Substitutions in a minibinder against a Brevundimonas BLUF domain-containing protein

The target was a BLUF domain-containing protein from Brevundimonas sp.

Target sequence: MTDLLRTVFVCKTAAAVGATTLSVAQILGASDRNNRRDHLTSIMLFHAGQVLQAVEGQRGDLDRLLTRLREDGRIQTLKVLATTPIPHRRFAAPAALCGLSDASVARRLDGRALDDLTAAEAEDMLASCIVAPAEAA

Starting binder sequence: MKEKQKEIIQKYRKYFPKSVLEYYVKKFNENPEEVKKVKDEEYDDEEFKKRAKEVVEELEKLQ

Backbone model:
Amino acid sequence: MTDLLRTVFVCKTAAAVGATTLSVAQILGASDRNNRRDHLTSIMLFHAGQVLQAVEGQRGDLDRLLTRLREDGRIQTLKVLATTPIPHRRFAAPAALCGLSDASVARRLDGRALDDLTAAEAEDMLASCIVAPAEAA
Amino acid sequence: MKEKQKEIIQKYRKYFPKSVLEYYVKKFNENPEEVKKVKDEEYDDEEFKKRAKEVVEELEKLQ
């Protein structure tokens, strides 16, 4: 029996972590490796030192991921917005990058931070990440 | 994405996941001066930094 879940959460990173090009690349690379190992698929959106993510997998693997993130010194806060049972995976890659341009994300946020979003708003943002073509920026 | 940028992605896929390379290209198109800072940043993983610097330099050559 496979119990697939999708957890949507926001991380706020320490200082320049997640705000610089190198640090975002490092986070993407580490997420790809760790999620591939742990049979997780995900999509990630980086904005202003915060990371909005939706991650899919089995409960045990998701719980281990969240535990690792809460213990990561580079992460100041982790806010879980929703956890939902799902019949099948929506994401194909271990760590996909949101297809929205930085300008589109900023416009949708309208001066708010990612951790100001409600669960419904965050899910709408991530749904837009999937539908938007990567080259649309 | 330009065809030459896709060639850079294919060249470096052995060192980085596709999402990382797409991120470098995306950020280079949006704000190349921020991406160029990668070459000067301190970082504990020397191999990652070396290959990241190479990707940025290849993108710069296309300008």

All structures and effects on binding were computed rather than measured.

1. Val20Glu replaced a valine in binder helix 2 that rested against target Ala25 and Leu28. The change decreased predicted affinity, and the starting design was retained. Glu20 reached only Ala25, and binder Phe48 lost its contact with that residue. A charged side chain probably suited this nonpolar patch poorly.

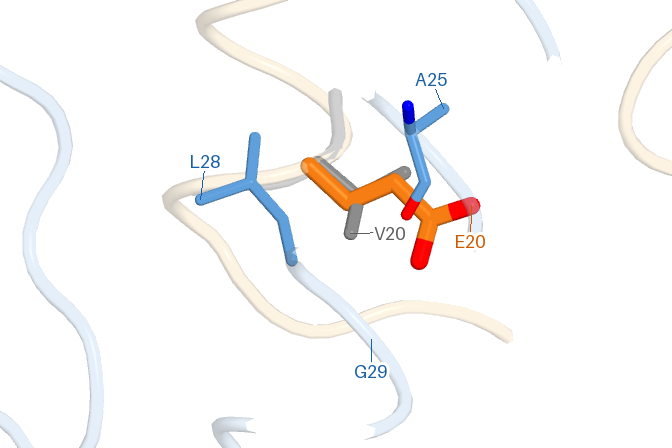
Val20Glu, with the old side chain in gray, the new one in orange, and target Ala25, Leu28 and Gly29 in blue. Throughout, dashed lines are the polar contacts of just the one model drawn; the description keeps to bonds found in a majority of the models.

2. Ser19Thr+Val20Phe changed the same valine and its neighbor, a serine hydrogen-bonded to the backbone of target Ala95. The prediction was strongly unfavorable. The mutant could not be placed reliably on the target. Crowding by the larger side chains was plausible, but neither substitution could be singled out.

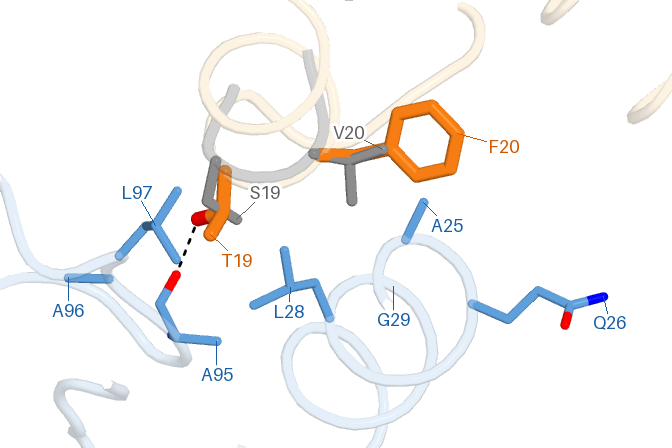
Ser19Thr+Val20Phe, with target residues including Ala25, Leu28 and Ala95.

3. Tyr24Phe removed the hydroxyl from a helix 2 ring lying against target Thr21 and Ala25. The mutant was expected to bind better and became the best design so far. Phe24 kept both contacts, suggesting that the ring did the packing and the hydroxyl had been costly to accommodate.

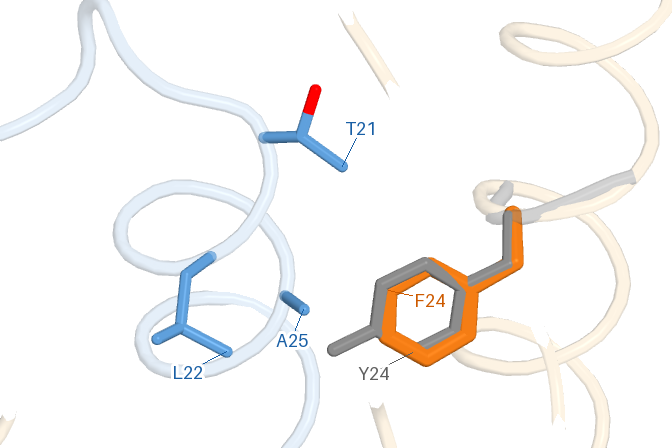
Tyr24Phe beside target Thr21, Leu22 and Ala25.

4. Phe48Val shrank a helix 4 residue that covered target Leu22, Ala25 and Gln26. It was predicted to be highly detrimental to binding. Val48 only grazed Leu22 and Gln26, and binder Val38 also lost contact with Leu22. Valine seemed too short to fill the ring's place.

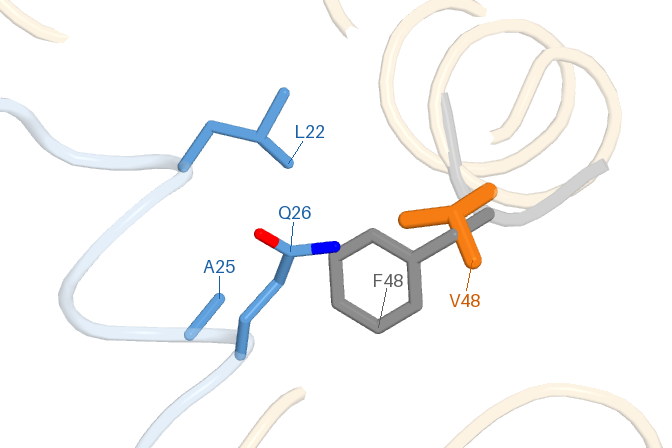
Phe48Val with target Leu22, Ala25 and Gln26.

5. Phe48Asp exchanged the same ring for a carboxylate. It made modelled binding much weaker. Asp48 held no lasting contact with the target, probably being both too short and too polar to cover target Leu22 and Ala25.

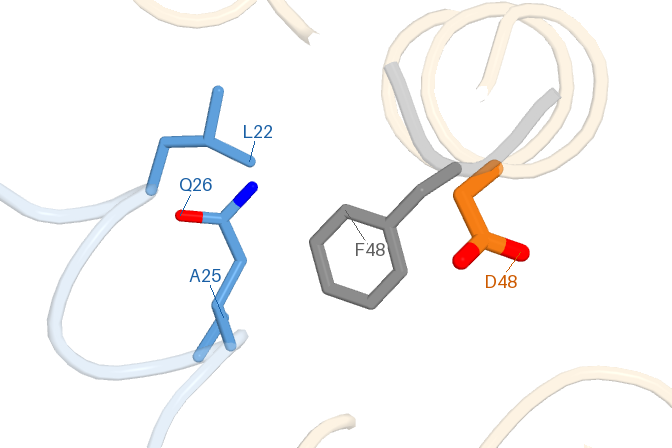
Phe48Asp with target Leu22, Ala25 and Gln26.

6. Phe24Leu put an aliphatic side chain where the ring met target Thr21 and Ala25. With this substitution, the binder was expected to bind less strongly. Leu24 merely brushed both residues, so reach or flatness apparently mattered as well as hydrophobicity.

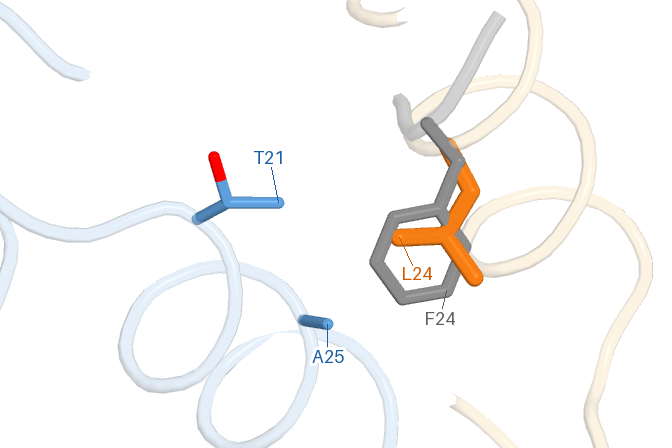
Phe24Leu near target Thr21 and Ala25.

7. Tyr23Val+Glu41Lys replaced a helix 2 tyrosine that touched target Thr21, Val24, Ala25, Leu28 and Leu97, and a loop glutamate that hydrogen-bonded to target Thr20 and lay against Leu22. The pair greatly decreased computed affinity. Val23 no longer reached Thr21 or Ala25, while Lys41 kept Leu22 but lacked the hydrogen bond. Either loss could have contributed.

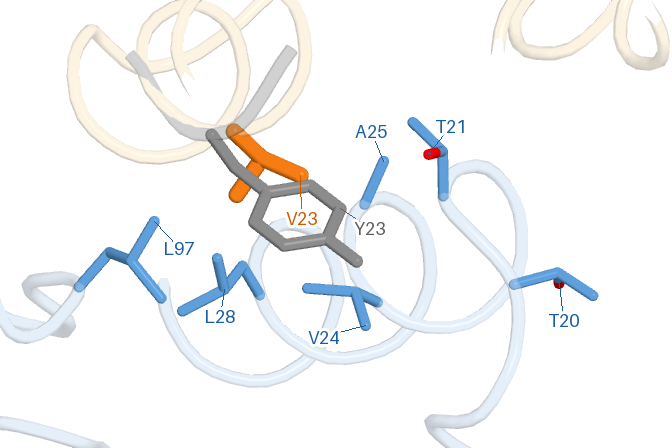
Tyr23Val among target Thr20, Thr21, Val24, Ala25, Leu28 and Leu97.

8. Val35Leu lengthened a helix 3 residue that scarcely reached target Thr21. It had essentially no predicted effect and was not kept. Leu35 remained just as peripheral, although binder Glu41 gained a hydrogen bond to the backbone of target Leu22.

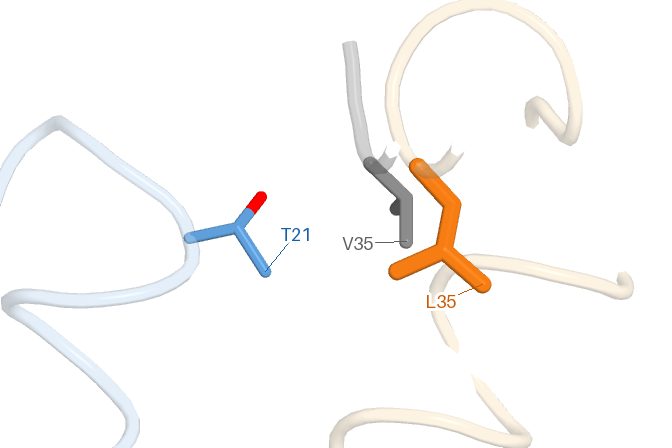
Val35Leu near target Thr21.

9. Glu22Met+Tyr23His changed a helix 2 glutamate that skimmed target Leu97, along with the tyrosine spanning target Thr21, Val24, Ala25, Leu28 and Leu97. The mutant was modelled as better able to bind, and both substitutions were carried forward. His23 gave up Leu97, kept the other contacts and hydrogen-bonded to the Thr21 backbone, while Met22 only brushed target Leu97 and Ala137. The new bond may have helped, but neither substitution was tested alone.

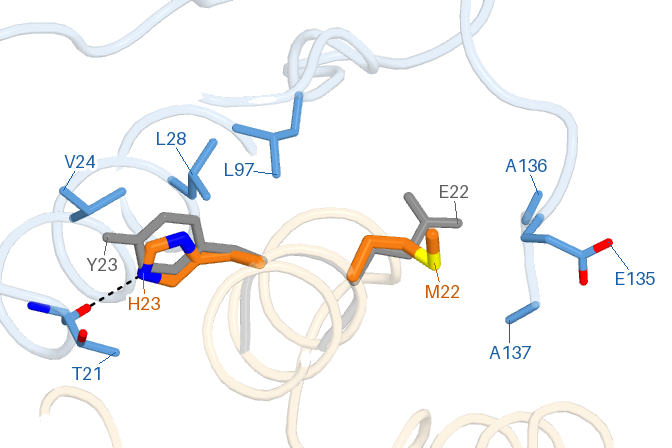
Glu22Met+Tyr23His, with target residues including Thr21, Val24, Leu28, Leu97 and Ala137.

10. Glu41Ile made the loop residue resting on target Leu22 hydrophobic. It was predicted to be very harmful to binding. Ile41 still touched Leu22, but binder Val38 and Tyr43 no longer did, and binder Lys26 lost its salt bridge to target Asp102. The branched side chain may have disturbed its neighbors' packing.

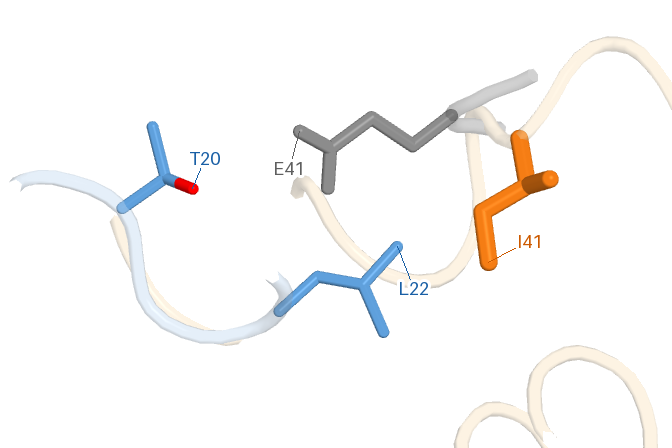
Glu41Ile beside target Thr20 and Leu22.

11. Glu30Phe removed a helix 2 glutamate that lay against target Asp102 and hydrogen-bonded to its backbone, despite their like charges. It made computed binding far weaker. Phe30 found no stable contact, the binder shifted, and binder Lys26 and Lys27 lost their salt bridges to Asp102. The glutamate's hydrogen bond had probably outweighed any repulsion.

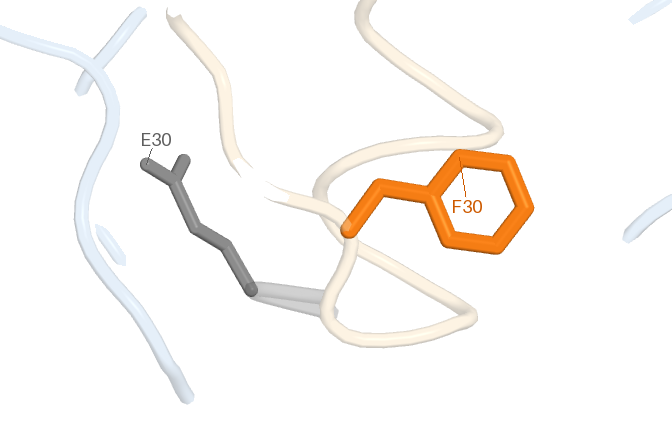
Glu30Phe, with the old binder laid onto the new pose.

12. Lys6Asp+Val38Thr altered a helix 1 lysine with no persistent target contact and a helix 3 valine touching target Thr21 and Leu22. The resulting binder was expected to bind less strongly. Asp6 also lacked a partner, Thr38 kept only Leu22, and binder Glu34 gained hydrogen bonds to Thr21. Reduced nonpolar packing was a possible cause, though the charge reversal could not be excluded.

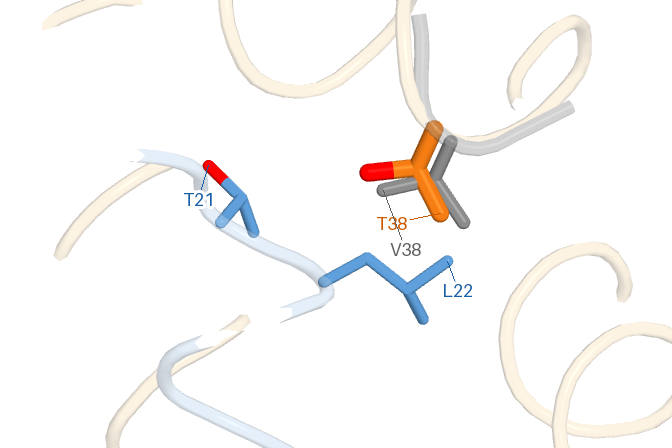
Val38Thr beside target Thr21 and Leu22.

13. Glu41Ser shortened the loop residue lying against target Leu22. The change lowered predicted affinity. Ser41 hardly reached Leu22, and binder Lys26 again lost its salt bridge to target Asp102. Taken with the isoleucine result, this suggested that the position favored glutamate's combination of length and an acidic tip.

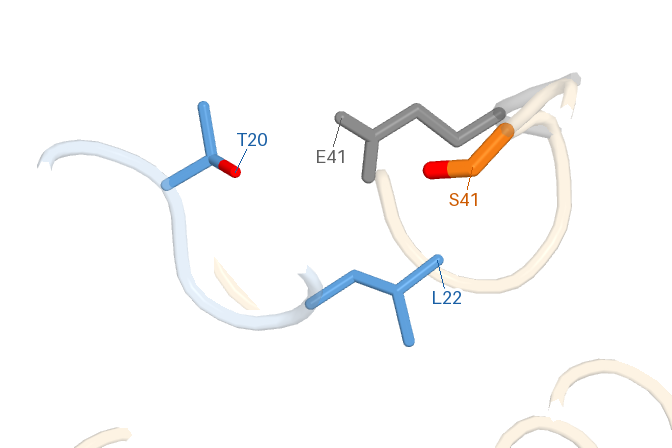
Glu41Ser with target Thr20 and Leu22.

14. Tyr43Asn replaced a loop tyrosine that contacted target Leu22 and Gln26 and hydrogen-bonded to the latter. The prediction was favorable, and this became the best design so far. Asn43 kept the Leu22 contact and the hydrogen bond but no longer packed against Gln26. A compact amide may have fitted the loop more easily, though the contacts alone did not explain the gain.

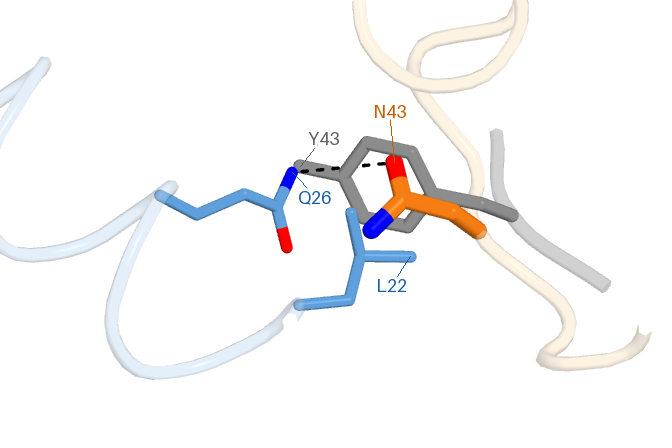
Tyr43Asn beside target Leu22 and Gln26.

15. Val35Leu was tried again in the updated binder, where the valine still only grazed target Thr21. This time the mutant was expected to bind better, and it was kept. Leu35 stayed marginal, and binder Glu41 gained a hydrogen bond to the target Leu22 backbone. That bond had also appeared in mutant 8, so it did not explain the difference; the intervening substitutions may have mattered.

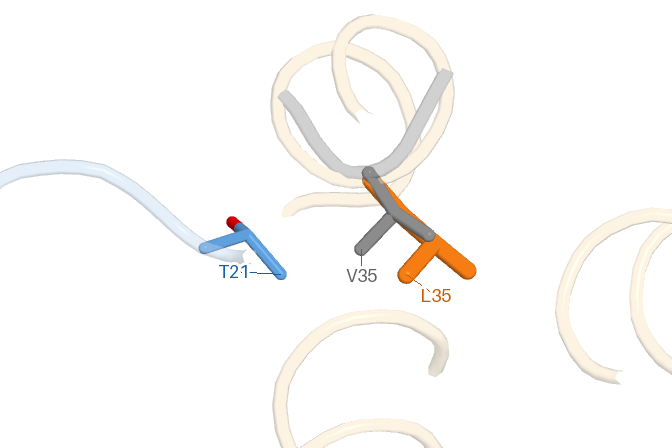
Val35Leu with target Thr21.

16. Glu30Ile+Leu35Asp replaced the glutamate that touched target Ser101 and bonded to the Asp102 backbone, and the leucine skimming target Thr21. The pair was predicted to be severely detrimental. Neither new residue held a target contact, the binder moved, and its Lys26 lost Ser101 and the Asp102 salt bridge. The resemblance to Glu30Phe hinted at the missing glutamate, but Asp35 could have contributed.

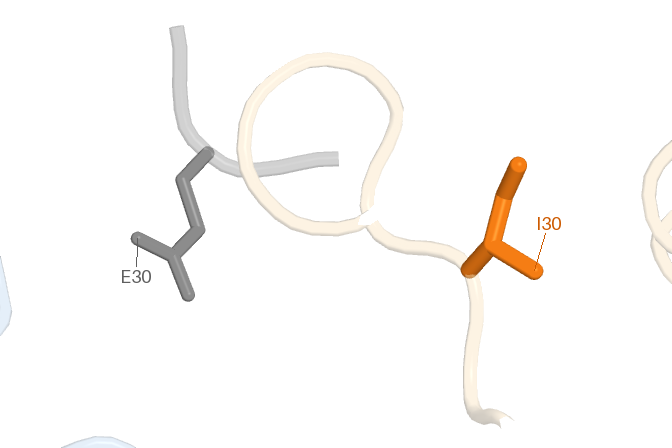
Glu30Ile, with the old binder superimposed on the new pose.

17. Phe48Asn put a small neutral amide in place of the ring covering target Leu22, Ala25 and Gln26. It made predicted binding much weaker. Asn48 had only glancing contact with Leu22 and Gln26. Since nonpolar, charged and neutral polar replacements all fared badly, loss of the large ring was the likely common cause.

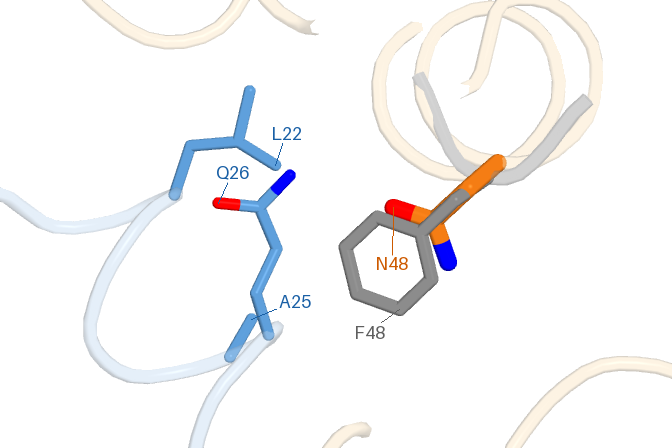
Phe48Asn with target Leu22, Ala25 and Gln26.

18. Met1Phe changed the binder's first residue, which lightly touched target Glu135, Ala136 and Ala137. The mutant was expected to bind less strongly. Phe1 made no sustained target contact, but losing such faint interactions did not clearly account for the result.

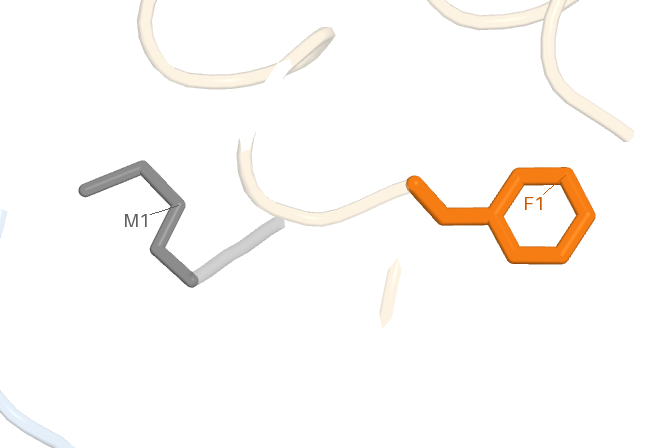
Met1Phe, with the old binder overlaid on the new pose.

19. Val20Trp enlarged the helix 2 residue seated on target Ala25 and Leu28. The change sharply decreased modelled affinity. The binder shifted, with Trp20 lying against target Thr21, Val24 and Ala25 and hydrogen-bonding to the Thr21 backbone. Binder Ser19 and His23 lost their bonds to the backbones of target Ala95 and Thr21, respectively. The indole was probably too bulky for the original arrangement.

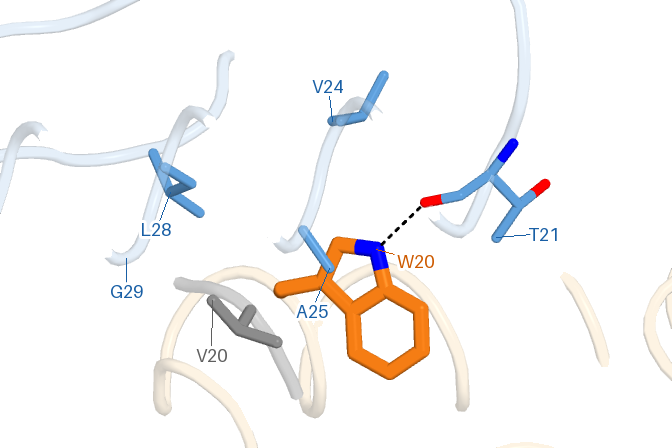
Val20Trp among target Thr21, Val24, Ala25, Leu28 and Gly29.

The best design overall was mutant 15, carrying Glu22Met+Tyr23His+Tyr24Phe+Val35Leu+Tyr43Asn. It was predicted to bind far better than the starting design, and its interface was modelled with confidence.

Final binder sequence: MKEKQKEIIQKYRKYFPKSVLMHFVKKFNENPEELKKVKDEENDDEEFKKRAKEVVEELEKLQ

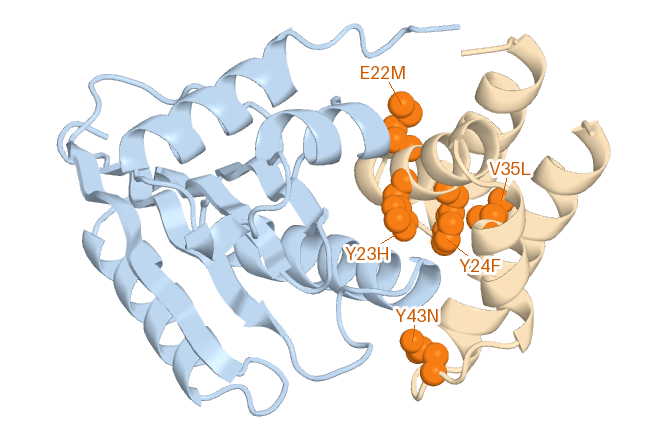
The final complex, with the target in pale blue, the binder in pale orange, and side chains that differ from the start as orange spheres.

The predictions favored closely fitted packing on the target helix from Thr21 to Leu28. On the binder, this meant a small nonpolar Val20, phenylalanine rather than tyrosine or leucine at position 24, and a large ring at Phe48. His23, introduced together with Met22, combined ring packing with a hydrogen bond to the target backbone. Nonpolar Val38 and Leu35 bordered this patch, although the former was never changed alone and the latter helped only in the later background.

Around that core, the predictions favored polar side chains able to form hydrogen bonds. Binder Glu41 bonded to target Thr20 and the Leu22 backbone, binder Asn43 to target Gln26, and binder Ser19, also never changed alone, to the target Ala95 backbone. Binder Glu30 held the backbone of target Asp102, while binder Lys26 and Lys27, neither of which was varied, paired with its charge. The changes to avoid were charge or bulk at binder position 20, smaller side chains at 48, isoleucine or serine at 41, and hydrophobic replacements for Glu30, even though it sat close to another acidic residue.